# Designing a minibinder against UreE

The target was UreE, a urease accessory protein from Alphaproteobacteria, which helps deliver nickel to urease.

Target sequence: MLRAFAVLKGKGASNDSVTLTYEDRFKRRVVLHTDLGIEFLLDLPTVTDLQHGDLLKLENGALVEVIAAPEDLLEIRGADTRSLVRLTWHIGNRHLACMIEDDRLLVRPDHVIQHMIEHLGGRTSLVQEPFMPEGGAYGRGRTHSHDH

The binder was a helical protein of 94 residues.

Starting sequence: MSDEERDRLFFLPLTEARKEEVLEIVLEQVAEHSPDLENPREIIERLLAGPETVADGVQAVAKELFRRGHEGAARYLEDHIDEIAREAERRARR

The site on the target ran from helical Y22, E23 and D24, through a loop bearing F26, K27 and R28, into a strand starting at R29. Nearby lay R3, L41 and a loop carrying T46 and V47. The binder faced this surface with helices 1, 4 and 5.

Nothing was measured: every structure and outcome here came from a prediction model.

## Around the target's R29 and F26

It was through Q59W that the binder was first modified, and its predicted affinity fell sharply. The glutamine, on helix 4, had hydrogen-bonded to the backbone of the target's R29. With tryptophan the model could not place the binder reliably, perhaps because the ring was too bulky to reproduce that bond.

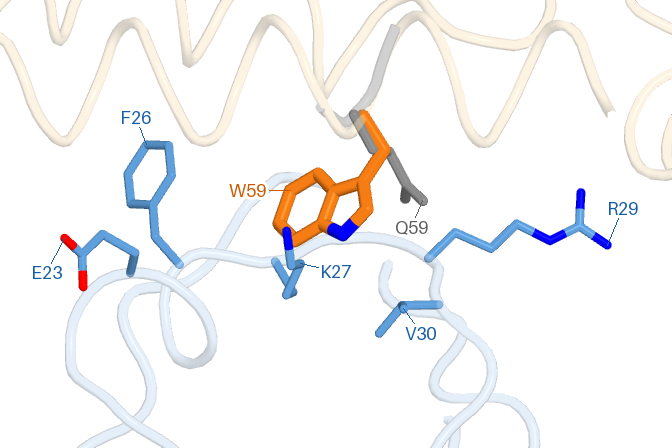
Q59W laid onto the earlier design's pose near target E23, F26, K27, R29 and V30, with the old side chain gray, the new one orange and target residues blue. Dashes in these pictures mark polar contacts in a single prediction; a bond that most other predictions lack is treated as absent in the text.

By the model's reckoning, the R75L variant was a weaker binder than the best design so far. On helix 5, arginine had rested against the target's F26 and V47 and hydrogen-bonded to the V47 backbone. Leucine kept F26 and met R140, but let go of V47. The binder's E71 also left F26 and paired with target R108, while its E78 lost contact with R28 and V47. Arginine's reach and polar tip probably mattered.

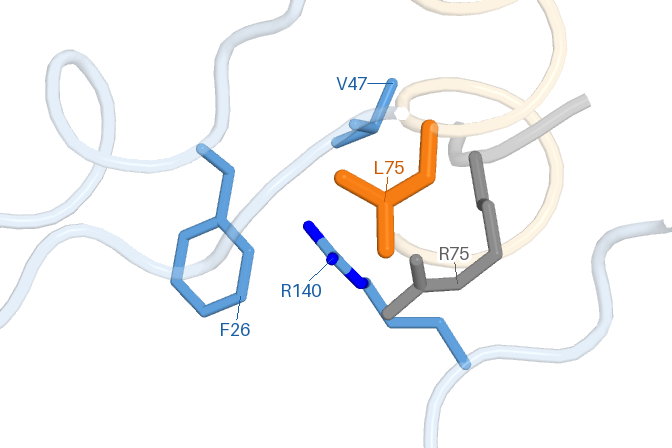
R75L with target F26, V47 and R140.

The F10R variant, modelled with the target, seemed a far weaker binder. Phenylalanine on helix 1 had lain against the target's R29 and L41, and arginine yielded no dependable pose. Replacing a nonpolar ring with a positive charge beside R29 plausibly brought repulsion.

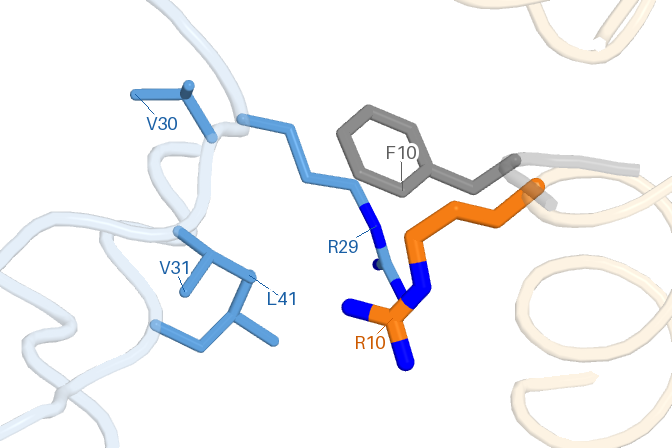
F10R with target R29, V30, V31 and L41.

Set against the best design so far, Q59H+A74L greatly underperformed in prediction. The binder's Q59 had bonded to the target's R29 backbone, while A74, on helix 5, only grazed F26. The complex became uncertain, and either a disrupted bond or crowding by leucine could have been responsible.

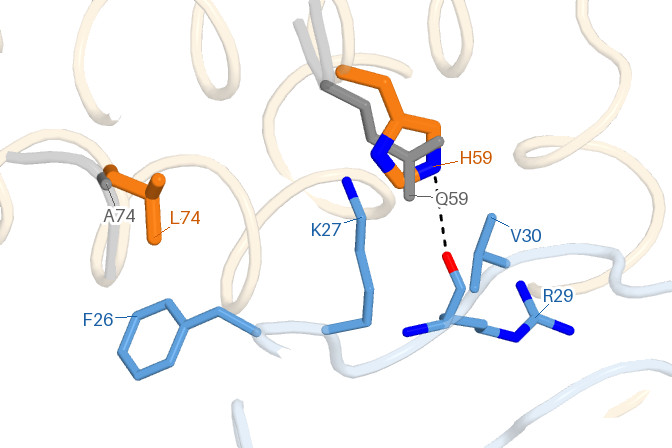
Q59H+A74L with target F26, K27, R29 and V30.

For variant E71F, computed affinity was lower. The glutamate on helix 5 had leaned on the target's F26, and one might have expected a ring to suit that neighbour. Instead, phenylalanine settled against A137, apparently a poor trade.

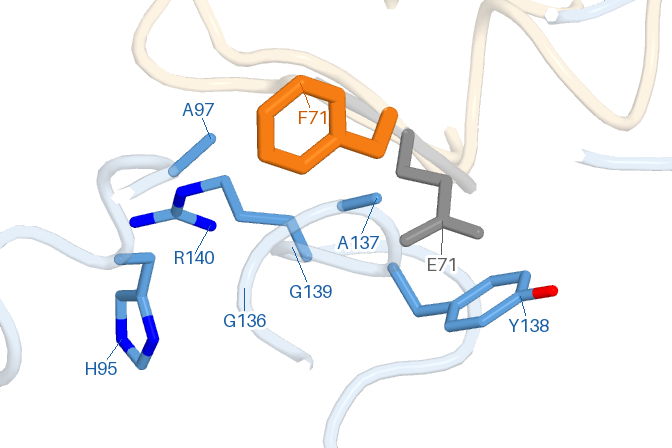
E71F with target H95, A97 and G136 through R140.

With D7Y, predicted engagement with the target faded steeply. Aspartate on helix 1 had formed salt bridges with the target's R3 and R29. Neutral tyrosine could not replace that pairing, which may explain why no convincing pose emerged.

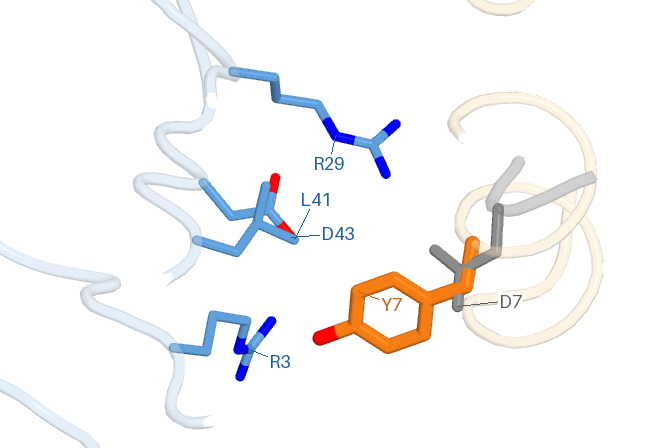
D7Y with target R3, R29, L41 and D43.

## Beside the target's T46 and Y22

The binder was next modified through D79E+R86E, both on helix 5, and its predicted affinity rose. E79 still lay against the target's T46 and V47 and bonded to the V47 backbone, though it lost aspartate's hydrogen bond to T46. Position 86 had no lasting target contact before or after, and the binder's F11 newly met V31. A more negative binder may have suited this arginine-rich site, but neither change could be credited alone. Both were carried forward.

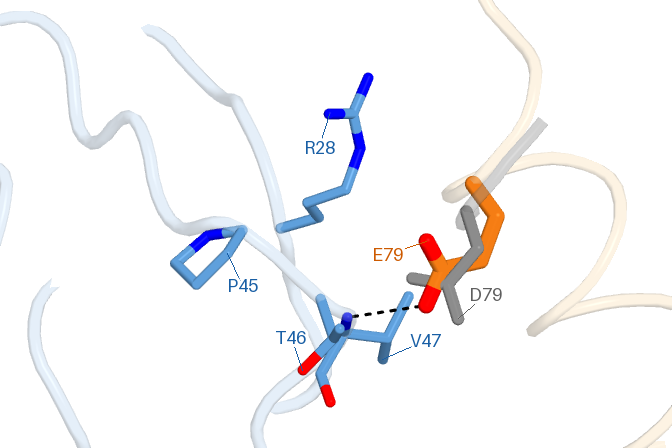
D79E with target R28, P45, T46 and V47.

The model judged the F66L variant a much stronger binder than the best design so far. Leucine on helix 4 touched the target's Y22, E23 and F26, just as phenylalanine had, and the binder's R67 now rested on E23. So similar a set of contacts hardly explained the size of the gain, though the smaller side chain may have seated more easily. The change was kept.

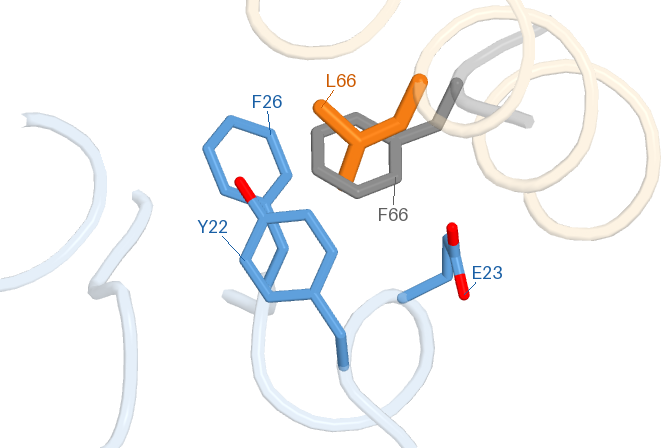
F66L with target Y22, E23 and F26.

## From the target's V31 to K27 and V47

In the modelled complex, F11M+R75K appeared to bind far more weakly. On helix 1, methionine lost phenylalanine's hold on the target's V31, whereas lysine at 75 retained F26 and V47. The binder's R67 gained contact with target R108, but its R6 lost a backbone hydrogen bond with R29. This variant alone could not apportion the loss.

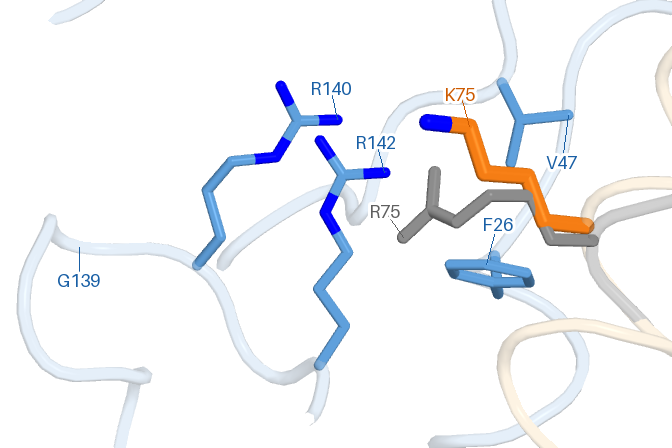
R75K with target F26, V47, G139, R140 and R142.

E78I ranked far below the best design so far in prediction. Glutamate on helix 5 had lain along the target's K27 and formed a salt bridge with it. Isoleucine instead touched F26, R28 and V47, with a backbone hydrogen bond to R28. The binder's F10 gained V30, but its Q59 lost the bond to R29. The new packing apparently could not replace those polar interactions.

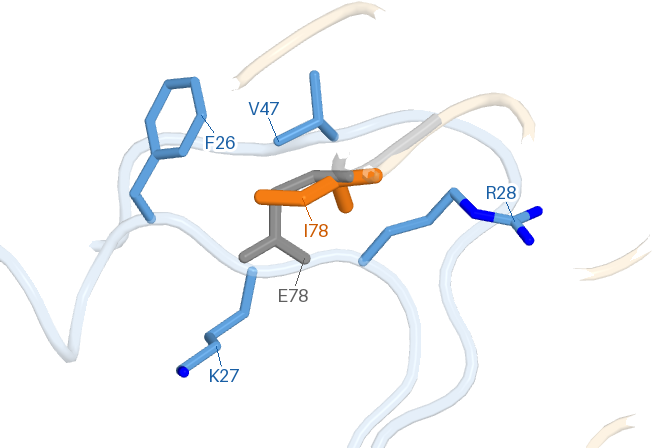
E78I with target F26, K27, R28 and V47.

For variant H33R, computed affinity was about the same. Neither histidine nor arginine at this helix 2 position made sustained contact with the target, which probably explained the indifference. The change was not kept.

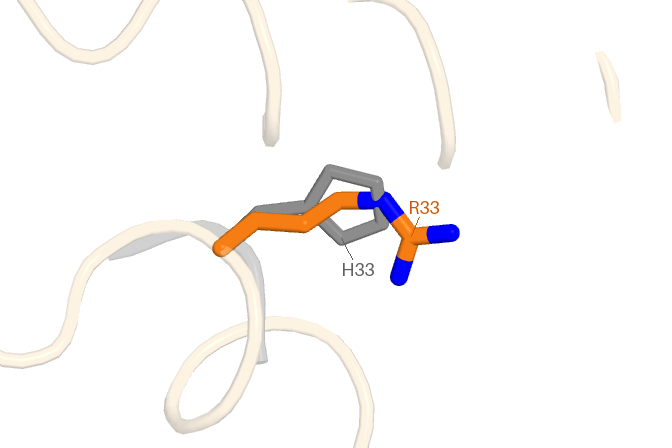
H33R, with no target residue close enough to be drawn.

With F10W+R75L, modelled engagement dropped away steeply. The binder's F10 had covered the target's R29 and L41, and its R75 had covered F26 and V47; now the binder had no trustworthy placement. R75L had already been unfavorable in an earlier design, so the larger ring at 10 could not be blamed by itself.

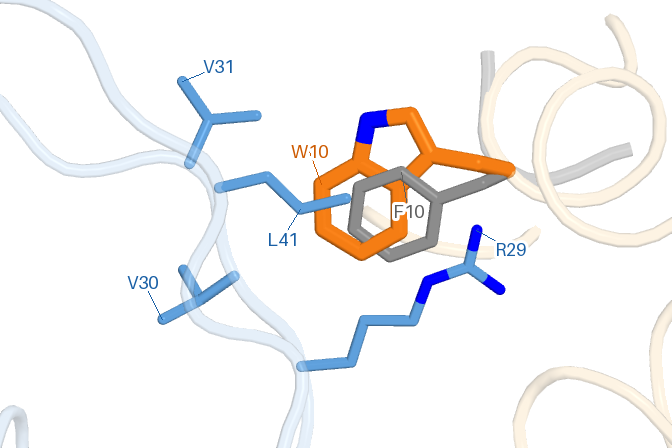
F10W with target R29, V30, V31 and L41.

R6Q+E78W altered helices 1 and 5, and predicted affinity fell sharply. The binder's R6 had touched the target's R29 and made a backbone hydrogen bond with it, despite their like charges, while E78 had paired with K27. The pose became unreliable. Losing the acid at 78 fitted the isoleucine result, but R6Q may have contributed too.

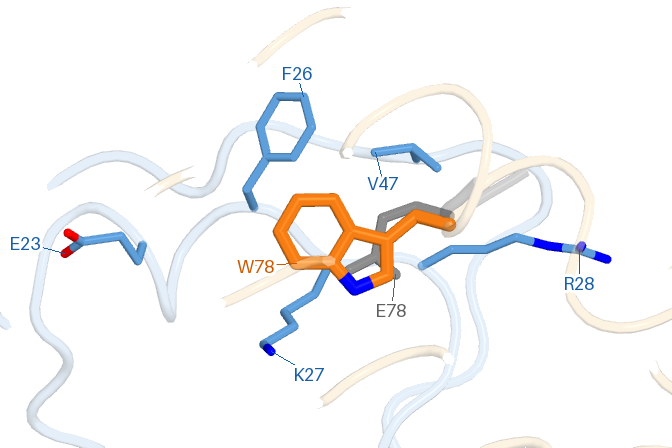
E78W with target E23, F26, K27, R28 and V47.

By the model's account, the E78D variant was a far weaker binder. Aspartate preserved the charge yet lost both the packing and the salt bridge with the target's K27, leaving a backbone hydrogen bond to R28. The binder's R6 also lost its bond with R29. Position 78 seemed to need glutamate's length as well as its charge.

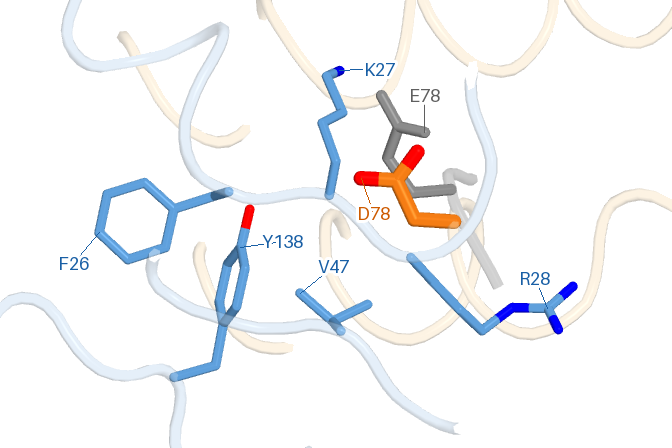
E78D with target F26, K27, R28, V47 and Y138.

R75K alone, modelled with the target, seemed a weaker binder. Lysine touched the target's F26 and V47 as arginine had, so the contacts offered no explanation. Since leucine had also fallen short, arginine's broad, flat tip may have fitted best. The steeper drop with F11M+R75K now suggested that F11M carried its own cost.

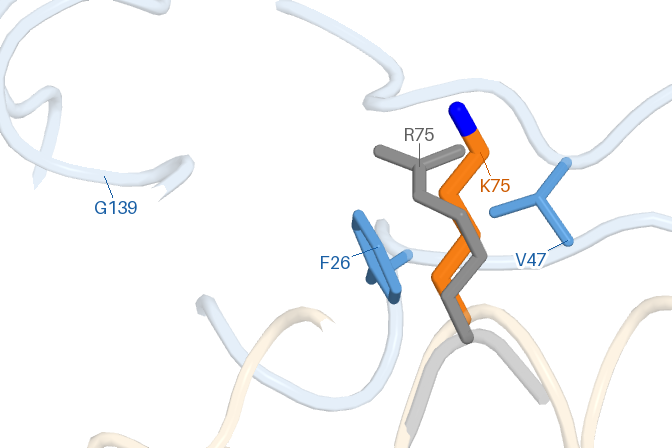
R75K with target F26, V47 and G139.

## The target's arginines

D82E outperformed the best design so far in prediction. On helix 5, both acids formed salt bridges with the target's R28 and R29, and the binder's R6 ceased to lean on R29. Glutamate's extra methylene may have allowed better geometry, although the contacts did not establish that. The change was carried forward.

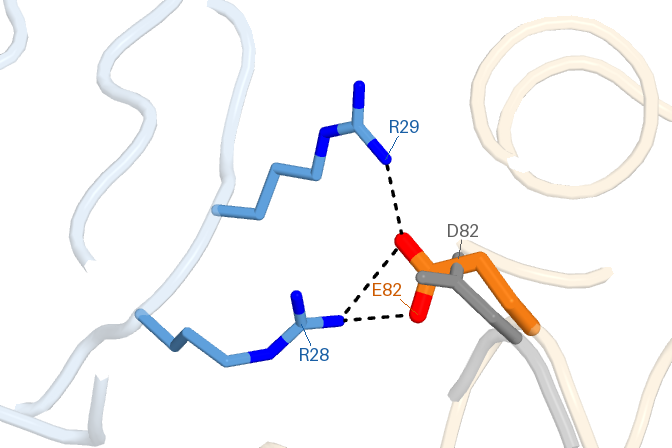
D82E with target R28 and R29.

For variant D7L+R75K, computed affinity was far lower. Leucine at 7 gave up the salt bridges to the target's R3 and R29 and merely brushed R29 and L41. Lysine again kept F26 and V47, and the binder's R6 no longer sat near the like-charged R28. R75K had been unfavorable before, but the larger loss here, together with D7Y, suggested that the acid at 7 mattered.

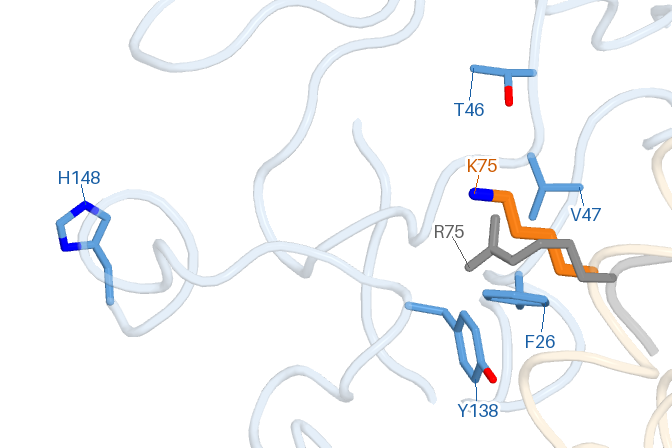
R75K with target F26, T46, V47, Y138 and H148.

## The whole interface

The best design overall carried F66L+D79E+D82E+R86E. It was predicted to bind far better than the starting design, with a confidently modelled interface.

Final sequence: MSDEERDRLFFLPLTEARKEEVLEIVLEQVAEHSPDLENPREIIERLLAGPETVADGVQAVAKELLRRGHEGAARYLEEHIEEIAEEAERRARR

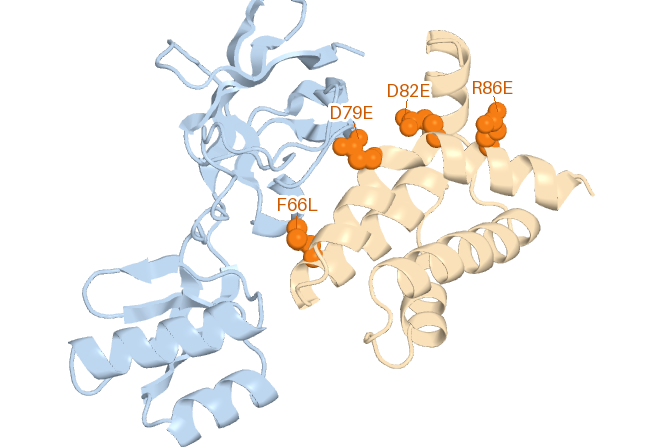
The final complex, with the target pale blue, the binder pale orange and side chains that differ from the start as orange spheres.

The predictions favored acids facing the target's basic residues: binder D7 against R3 and R29, E78 against K27, and E82 against R28 and R29. At 78 and 82, glutamate did better than aspartate. Binder E79 against T46 and V47 also fitted, though it was only tested together with E86.

Among those charges, the predictions favored close packing: binder F10 on the target's R29, F11 on M1 and V31, and leucine rather than phenylalanine at 66 against Y22, E23 and F26. They also favored keeping the binder's Q59 for the R29 backbone, E71 beside F26, and arginine at 75 across F26 and V47.

They argued against trading the acids at 7, 71 or 78 for hydrophobic side chains, putting a positive charge at 10 or a bulky ring at 59, and assuming that lysine could stand in for arginine at 75.